# Reshaping an antibody interface on an NTF2 domain

The starting design is an antibody Fv modelled against the NTF2 domain of a putative G3BP-like protein from Schizosaccharomyces pombe. All structures and binding effects here are computed rather than measured.

Target: IGWMFVQEYYTYLNKEPNRLHCFYTKKSTLIHGDEGESISLCHGQQEIHNKILDLDFQNCKVLISNVDSLASSNGGIVIQVLGEMSNKGKLSRKFAQTFFLAEQPNGYFVLNDIFRF

Starting design: VH: EVQLVESGGGLVQPGGSLRLSCAASGFTDNSFFMNWVRQAPGKGLEWVGEILVGPIISTTHYAESVKGRFTISRDDSKNSLYLQMNSLKTEDTAVYYCARLTIEFDPSRGRYYTFIPWGQGTTVTVSS VL: DIVMTQTPLSLSVTPGQPASISCKSSQSLLSNKGRNLLNWVLQKPGQSPQRLIYEGSNRDSGVPDRFSGSGSGTDFTLKISRVEAEDVGVYYCMQYLFFLTFGQGTKLEIK

Folding the sequences together gives this model.
């Protein structure tokens, strides 16, 4: 599940970032920023969609170093990704991204998303 | 070759329930977006909801007017999607269409979203 | 939600004359790849809706040259250079940047 989700997510990030908001729900939360940056939490699909658009992913390439996944409460899954990300052809930057996937009848949705360079 | 066929419409009393089906054929995608759209008599087109179907991720979203009463679901063993409509109101009287958003490739334009032509729809009438 | 506003809501045109329909969105529909996520859809009398224009300005297969779409971001226009009897119906703009929403529709009639 972990590697399949990571492949699904970063494929959309590369190919159709404007549709990533569909991975989340109105209960979802997202943090995206640099190490040490003080930033506000995005809550719900609209704020998450706006944040993803503001990040302006264009031909964003991701090289994955590690994917760890752990089963958690209520059928949820914690996923941690370590890798490097190059957006707009710029120099790659190392990142860590942590997802919590919550279970629903036909699959999962991203309940929590934490991204730091 | 790609087709979407809606079915399951009918006459129902207020407060009743009905389940619509959307059968898809000619699609090979592992991941797609499917939408329900309705049109009340003499009115315009209104979005009802969307389901994302993917290998791991599956999410549903609804217009405020139907949230809590309508549910979109997928049959895991079939190429069918459902719209379960509960607590129906006279305002829900409409022709219901399903429509699929997918990405196509054109050598001159690259990748673009397409909205598959809608079938004839299925009619739901909610009246006493 | 993204609100789509069409004007006019009704249009009566002499055959052979031009027609123009405006669509404005409450938010920019321009994707991060520079594409406008807006379609124009025609519903002829007694028929299901059909796509005419995708991504703001591209004609669908089989759509006559007299139809053209223009605009970007929040302001879009559909033009018919010479209206014909077969063009009668209701025209909708539709955004798909954040779910789907439709304009109110513009009913085109022949005088």
């Amino acid at each position: 599940i972990g590697w399949m989700f990571v492949q699904e997510y970063y494929t959309y990030l590369n190919k159709e970032p404007n549709r990533l908001h569909c991975f989340y729900t109105k209960k979802s939360t997202l943090i995206h920023g640099d190490e040490g940056e003080s930033i506000s939490l995005c809550h719900g699909q609209q704020e998450i969609h706006n944040k993803i658009l503001d990040l302006d992913f264009q031909n964003c390439k991701v090289l994955i170093s590690n994917v760890d996944s752990l089963a958690s409460s209520n059928g949820g899954i914690v996923i941690q990704v370590l890798g490097e990300m190059s957006n707009k052809g710029k120099l790659s930057r190392k990142f860590a991204q942590t997802f919590f996937l919550a279970e629903q009848p036909n699959g999962y949705f991203v309940l929590n998303d934490i991204f730091r360079f | 070759e790609v087709q979407l066929v809606e079915s399951g419409g009918g006459l129902v009393q207020p407060g009743g329930s009905l389940r619509l089906s959307c059968a898809a054929s000619g699609f090979t995608d592992n991941s797609f977006f499917m939408n329900w759209v309705r049109q009340a008599p003499g009115k315009g087109l209104e979005w009802v909801g969307e389901i994302l179907v993917g290998p791991i991720i599956s999410t549903t979203h609804y217009a405020e007017s139907v949230k809590g009463r309508f549910t979109i679901s997928r049959d895991d063993s079939k190429n069918s999607l459902y719209l379960q409509m509960n607590s129906l109101k006279t305002e829900d009287t409409a022709v219901y269409y399903c429509a699929r958003l997918t990405i196509e490739f054109d050598p001159s334009r690259g990748r673009y979203y397409t909205f598959i032509p809608w079938g004839q729809g299925t009619t739901v009438t909610v009246s006493s | 939600d993204i609100v789509m506003t069409q004007t006019p809501l009704s249009l009566s045109v002499t055959p052979g004359q031009p027609a123009s329909i405006s669509c404005k969105s409450s938010q920019s529909l321009l994707s991060n790849k520079g594409r406008n996520l807006l379609n124009w859809v025609l519903q002829k009398p007694g028929q299901s809706p059909q796509r005419l224009i995708y991504e703001g300005s591209n004609r669908d297969s089989g759509v006559p040259d007299r139809f053209s779409g223009s605009g970007s971001g929040t302001d879009f226009t559909l033009k018919i250079s010479r209206v014909e009897a077969e063009d009668v119906g209701v025209y909708y703009c539709m955004q798909y940047l954040f779910f789907l929403t439709f304009g109110q529709g513009t009913k085109l009639e022949i005088k």

Numbering is sequential along each chain. The prefixes H: and L: mark the binder's heavy and light chains; target residues have no prefix.

CDR-H2 lays H:Ile56, H:Ile57 and H:Thr59 against an aromatic patch of Phe5, Phe23, Tyr108 and Phe109, and its backbone pairs with that of Tyr108. H:Glu50 forms a salt bridge with Arg19. In CDR-L3, L:Phe98 and L:Phe99 rest on His21, while CDR-L1 reaches Lys15, Pro17 and Gln58.

## Mutant 1

Introducing lysine in place of H:Pro55 and tyrosine in place of L:Lys33 is predicted to leave binding intact. The lysine meets Met4 and makes a backbone hydrogen bond to Glu8. The tyrosine leaves Lys15 for Pro17 and Gln58, bonding to nearby target backbone. The starting design remains the current lead.

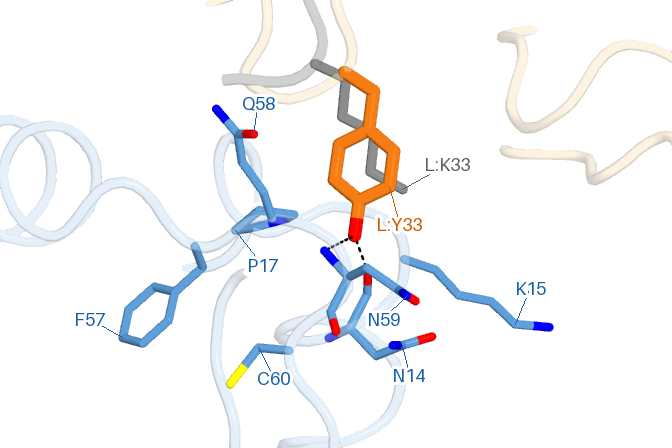
Tyrosine (orange) in place of L:Lys33 (gray), with target residues Lys15, Pro17 and Gln58 (blue). Each close-up shows one of several predicted models, with close polar atoms joined by dashes; the text counts only contacts that most of the models share.

## Mutant 2

With leucine in place of H:Ile57, serine in place of L:Phe98 and leucine in place of L:Phe99, this is likely a far poorer binder. No reliable pose emerges. The original residues cover both the aromatic patch and His21, so disturbing both sites may be too costly.

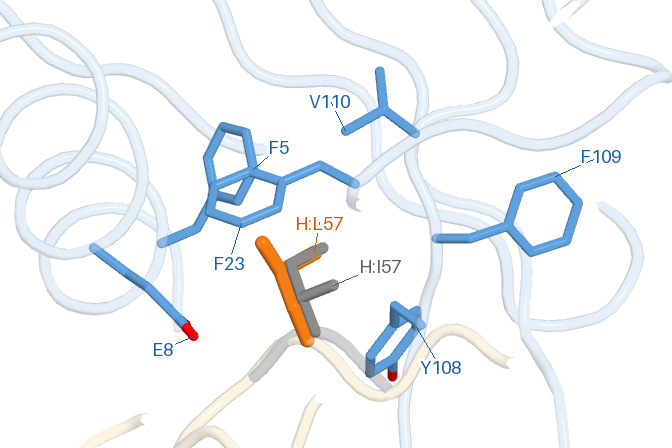
Leucine in place of H:Ile57, with Phe5, Phe23 and Phe109.

## Mutant 3

Valine in place of H:Ile56, aspartate in place of L:Tyr96 and phenylalanine in place of L:Leu97 are expected to leave the Fv slightly better able to bind. Valine preserves the isoleucine's contacts. Aspartate pairs with positively charged Arg19, which loses its bridge to H:Glu50, and phenylalanine reaches His49 and Leu53. Their contributions cannot be separated, and all three enter the current lead.

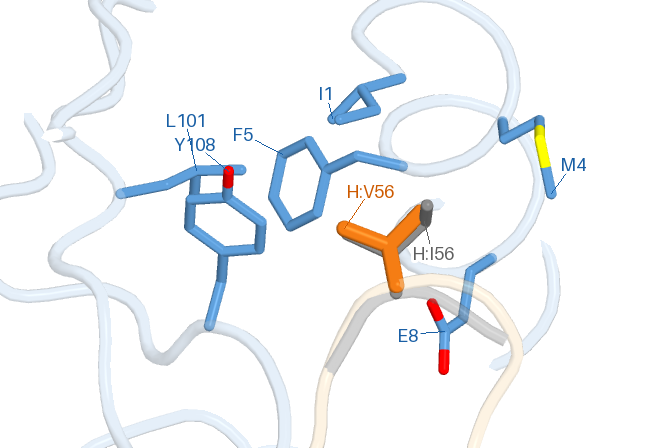
Valine in place of H:Ile56, with Met4, Phe5 and Tyr108.

## Mutant 4

With tyrosines in place of H:Ser58 and L:Phe98, the binder's modelled hold is about the same. H:Tyr58 adds a hydrogen bond to Asn106, while L:Tyr98 keeps His21 and His49 but loses Gln45 and Gln46. Backbone pairing with Tyr108 survives. Neither change is kept.

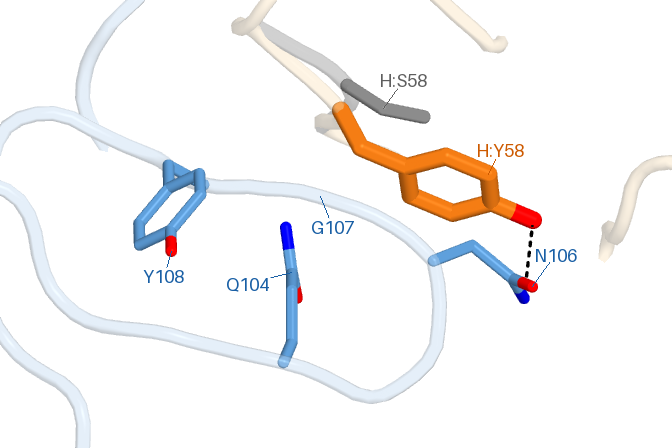
Tyrosine in place of H:Ser58, with Asn106 and Tyr108.

## Mutant 5

The mutant with lysine in place of H:Pro55 and asparagines in place of H:Ser58 and L:Lys33 shows similar predicted binding. H:Lys55 and H:Asn58 gain backbone bonds to Glu8 and Gln104, and L:Asn33 bonds to the Lys15 backbone. Lost contacts from H:Ser31 and H:Phe33 to Tyr12 may offset these. The current lead stands.

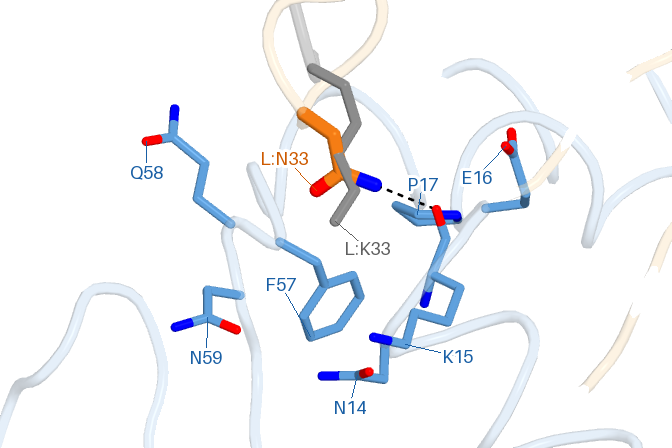
Asparagine in place of L:Lys33, with Asn14 and Lys15.

## Mutant 6

Put phenylalanine in place of H:Leu52 and aspartate in place of L:Ser31, and predicted binding ends up stronger. The ring keeps Cys22 and Phe23 and extends to Tyr12, a plausible aromatic partner. The aspartate still touches Asn18, though it lies near the like-charged Glu16. Neither is tested alone, and both join the current lead.

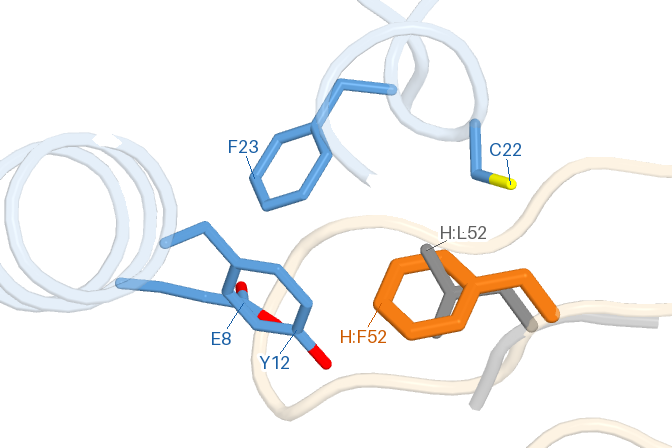
Phenylalanine in place of H:Leu52, with Tyr12, Cys22 and Phe23.

## Mutant 7

Introducing leucine in place of H:Phe52 and methionine in place of L:Asp96 is predicted to leave binding much as it is. These positions lose Tyr12 and the Arg19 salt bridge, but H:Phe33 and H:Glu50 respectively take them over. Other residues can apparently compensate. The current lead is retained.

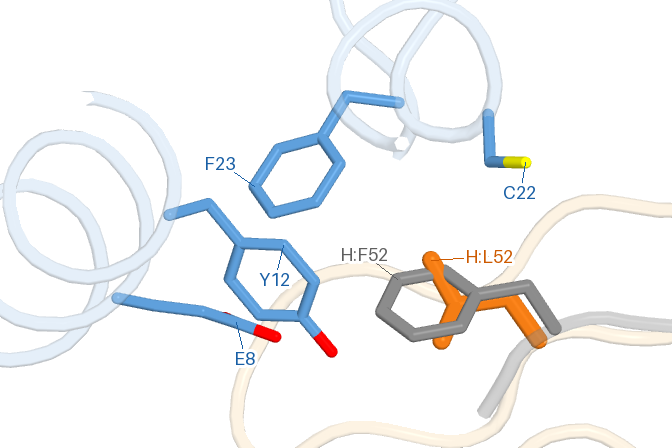
Leucine in place of H:Phe52, with Tyr12, Cys22 and Phe23.

## Mutant 8

With methionine in place of H:Ser58, arginine in place of H:Phe105 and tyrosine in place of L:Leu37, binding is likely on par with the current lead, which stays. Methionine reproduces serine's contacts, mostly through its backbone. In CDR-H3, arginine gives up Thr11, Tyr12 and Glu16, while in CDR-L1 tyrosine gains Arg19.

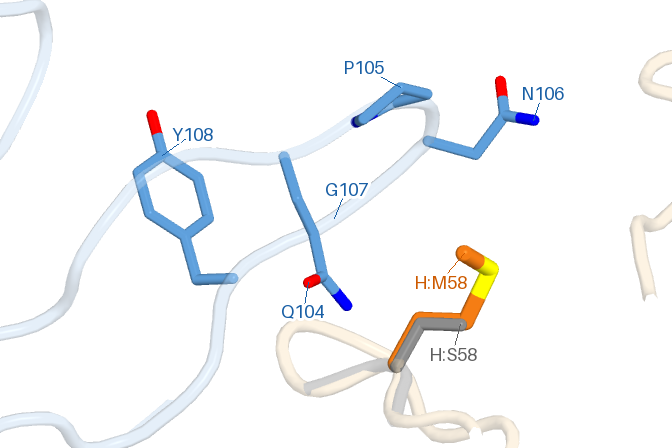
Methionine in place of H:Ser58, with Gln104, Asn106 and Tyr108.

## Mutant 9

Asparagine in place of H:Pro55, methionine in place of H:Ile57 and tyrosine in place of H:Thr59 are expected to leave the Fv less able to bind. Asparagine's backbone bonds to Glu8, but methionine loses Tyr108 and Phe109. Tyrosine forfeits Phe23, Phe109 and threonine's bond to the Cys22 backbone. Compact, branched side chains may fit this patch better. The mutant is dropped.

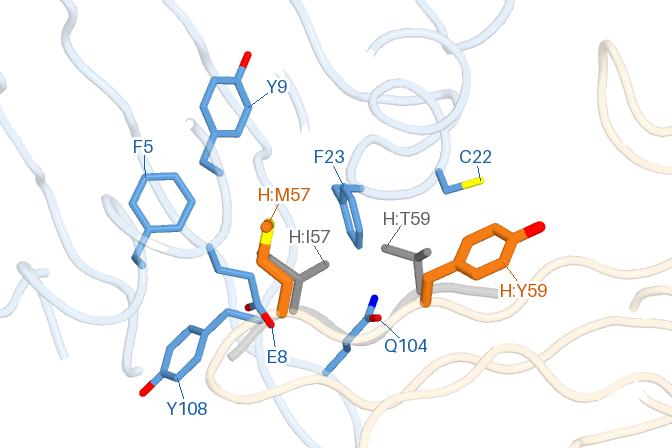
Methionine in place of H:Ile57 and tyrosine in place of H:Thr59, with Phe5, Cys22 and Phe23.

## Mutant 10

With leucines in place of H:Phe52 and L:Lys33 and tryptophan in place of H:Phe105, the modelled hold is weaker. Both heavy-chain positions lose Tyr12, and L:Leu33 cannot supply lysine's hydrogen bonds to the Asn14 and Lys15 backbones. Mutant 7 tolerates H:Leu52, so the other changes or the combination may be responsible. None is kept.

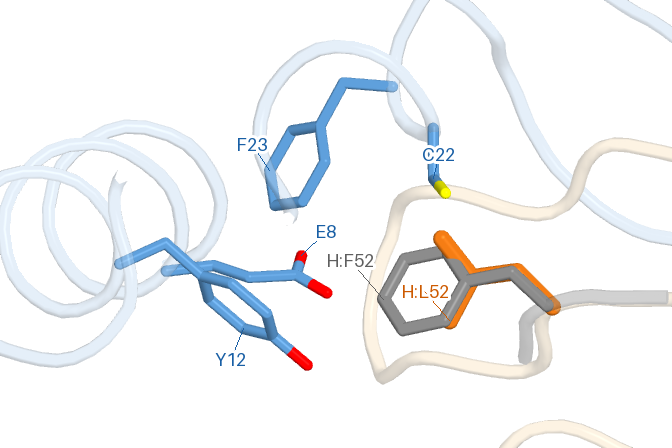
Leucine in place of H:Phe52, with Glu8, Tyr12 and Phe23.

## Mutant 11

The mutant with tyrosine in place of H:Val56 and histidine in place of L:Phe99 shows far poorer predicted binding and is discarded. Tyrosine loses packing against Phe5 and Tyr108, perhaps because its ring is too large. Histidine bonds to Gln45 but gives up His21. As in mutant 2, both sites are disturbed.

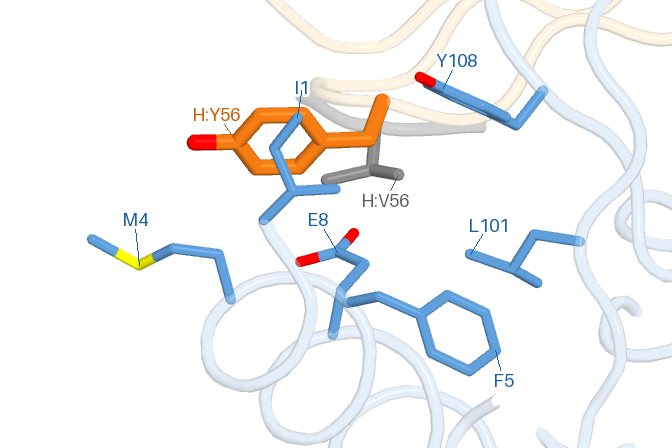
Tyrosine in place of H:Val56, with Met4, Phe5 and Tyr108.

## Mutant 12

Put glutamine in place of H:Phe33 and alanine in place of H:Val56, and the Fv is predicted to bind much like the current lead, which stays. Glutamine, in CDR-H1, trades packing on Arg19 and Cys22 for a hydrogen bond to Arg19. Alanine touches less than valine but retains Phe5 and the Tyr108 backbone pairing, which may suffice.

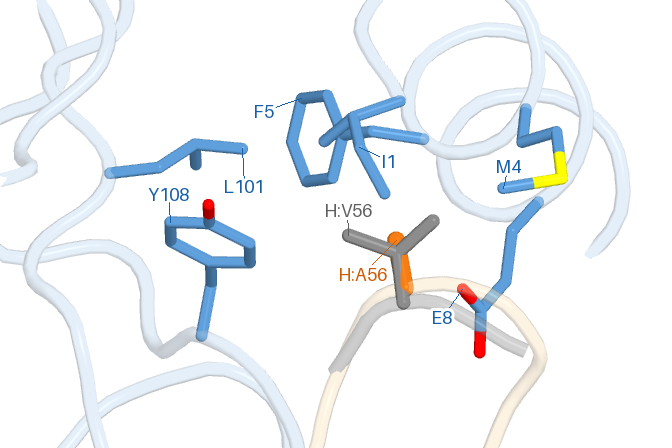
Alanine in place of H:Val56, with Phe5 and Tyr108.

## Mutant 13

Introducing histidine in place of L:Lys33 and glutamine in place of L:Phe98 is expected to leave binding intact. Histidine shifts to Pro17, Gln58 and the Asn59 backbone. Glutamine exchanges the ring's packing for a hydrogen bond to Gln46, suggesting that this position need not be aromatic. Neither is carried forward.

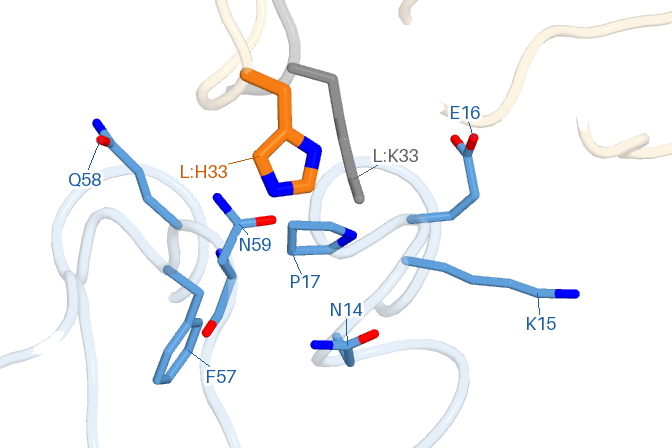
Histidine in place of L:Lys33, with Pro17, Gln58 and Asn59.

## Mutant 14

With valine in place of H:Ile57 and asparagine in place of L:Phe97, predicted binding is on par with the current lead, which stands. Valine, branched like isoleucine, keeps Phe5 and Phe23 while losing Tyr108 and Phe109. Asparagine replaces the ring's packing with hydrogen bonding to His49.

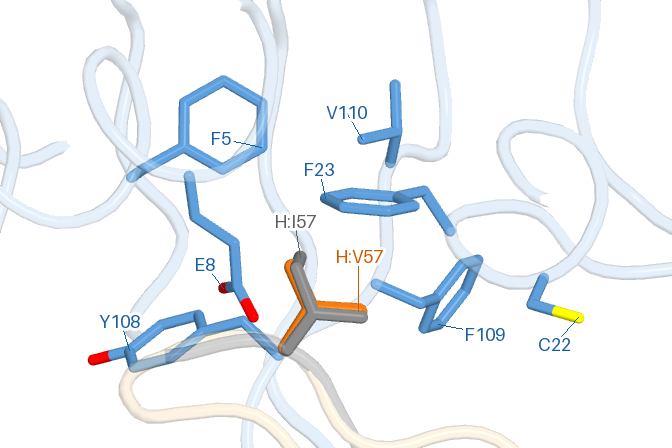
Valine in place of H:Ile57, with Phe5 and Phe23.

## Mutant 15

Phenylalanine in place of H:Val56 and tyrosines in place of H:Ser58 and H:Thr59 are predicted to leave the Fv far less able to bind. The pose is too uncertain to assign contacts. Since mutant 4 tolerates H:Tyr58, crowding of the aromatic patch by the other two rings is the likelier cause. The mutant is set aside.

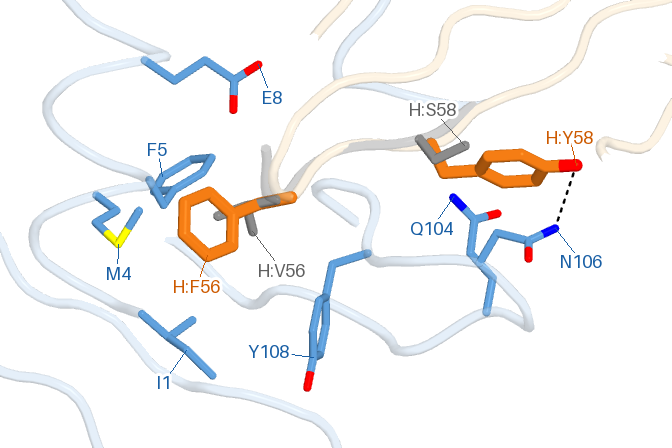
Phenylalanine in place of H:Val56 and tyrosine in place of H:Ser58, with Phe5 and Tyr108.

## Mutant 16

With glutamine in place of H:Tyr112 and tyrosine in place of L:Asn32, the computed hold is weaker. Glutamine, in CDR-H3, loses Lys15. Where asparagine only grazes the Phe57 region, tyrosine lies against Glu16, Pro17 and Asn18. These mixed contacts do not clearly explain the decline. Neither change is kept.

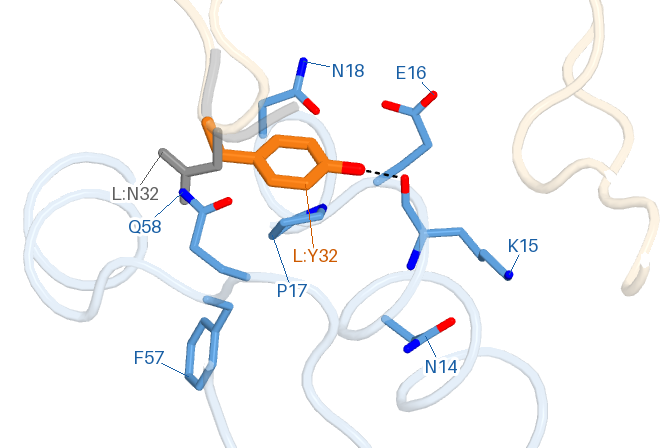
Tyrosine in place of L:Asn32, with Glu16, Pro17 and Asn18.

## Mutant 17

The mutant with lysine in place of H:Pro55 and serine in place of L:Asn32 shows better predicted binding and becomes the current lead. Lysine adds Met4 and a backbone bond to Glu8, plausibly through the amide hydrogen that proline lacks. Serine bonds to the Phe57 backbone. H:Lys55 brings no net gain in mutants 1 and 5, so serine or the new context may matter.

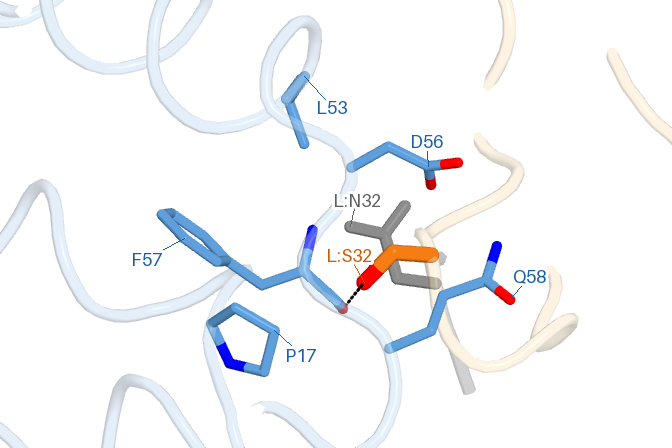
Serine in place of L:Asn32, with Phe57 and Gln58.

## Mutant 18

Put isoleucine in place of H:Glu104 and serine in place of L:Phe97, and predicted binding ends up about the same. The CDR-H3 position has no lasting contact either way. Serine only brushes the surface that phenylalanine covers, and the contacts leave unclear why this costs so little. Neither is adopted.

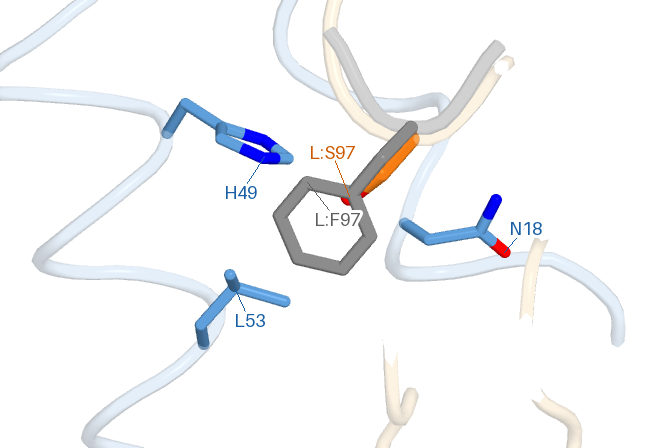
Serine in place of L:Phe97, with Asn18, His49 and Leu53.

## The final design and what the target favors

The best design is mutant 17, which includes the changes from mutants 3 and 6. It has a confidently modelled interface and is predicted to bind far better than the start.

Final design: VH: EVQLVESGGGLVQPGGSLRLSCAASGFTDNSFFMNWVRQAPGKGLEWVGEIFVGKVISTTHYAESVKGRFTISRDDSKNSLYLQMNSLKTEDTAVYYCARLTIEFDPSRGRYYTFIPWGQGTTVTVSS VL: DIVMTQTPLSLSVTPGQPASISCKSSQSLLDSKGRNLLNWVLQKPGQSPQRLIYEGSNRDSGVPDRFSGSGSGTDFTLKISRVEAEDVGVYYCMQDFFFLTFGQGTKLEIK

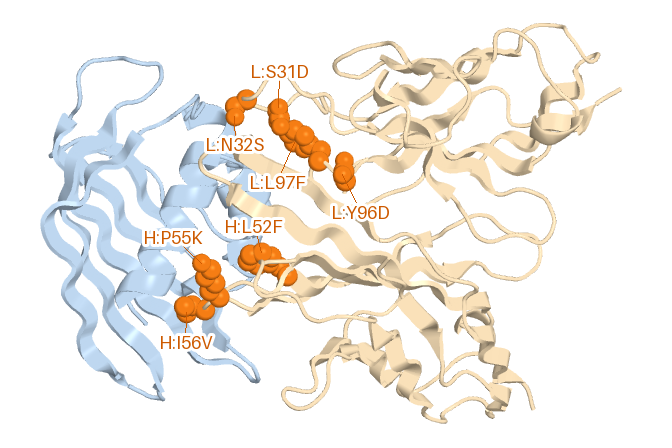
The final complex, with the target pale blue, the binder pale orange and changed side chains as orange spheres.

The predictions favor a CDR-H2 that pairs with the Tyr108 backbone and presents compact side chains to the aromatic patch: a small or branched aliphatic at H:56, isoleucine or valine at H:57, and threonine at H:59. Every mutant with a ring at H:56 or H:59 fares worse, although each carries other changes. H:58 accepts varied side chains.

Around this core, the favored combination has phenylalanine at H:52 beside Tyr12, lysine at H:55, an acidic partner for Arg19, and serine at L:32. Hydrogen-bonding side chains appear to suit L:33, while L:97 and L:98 tolerate polar replacements. L:Phe99 is best left against His21, since both mutants that replace it, each also altering CDR-H2, are predicted to bind far more weakly.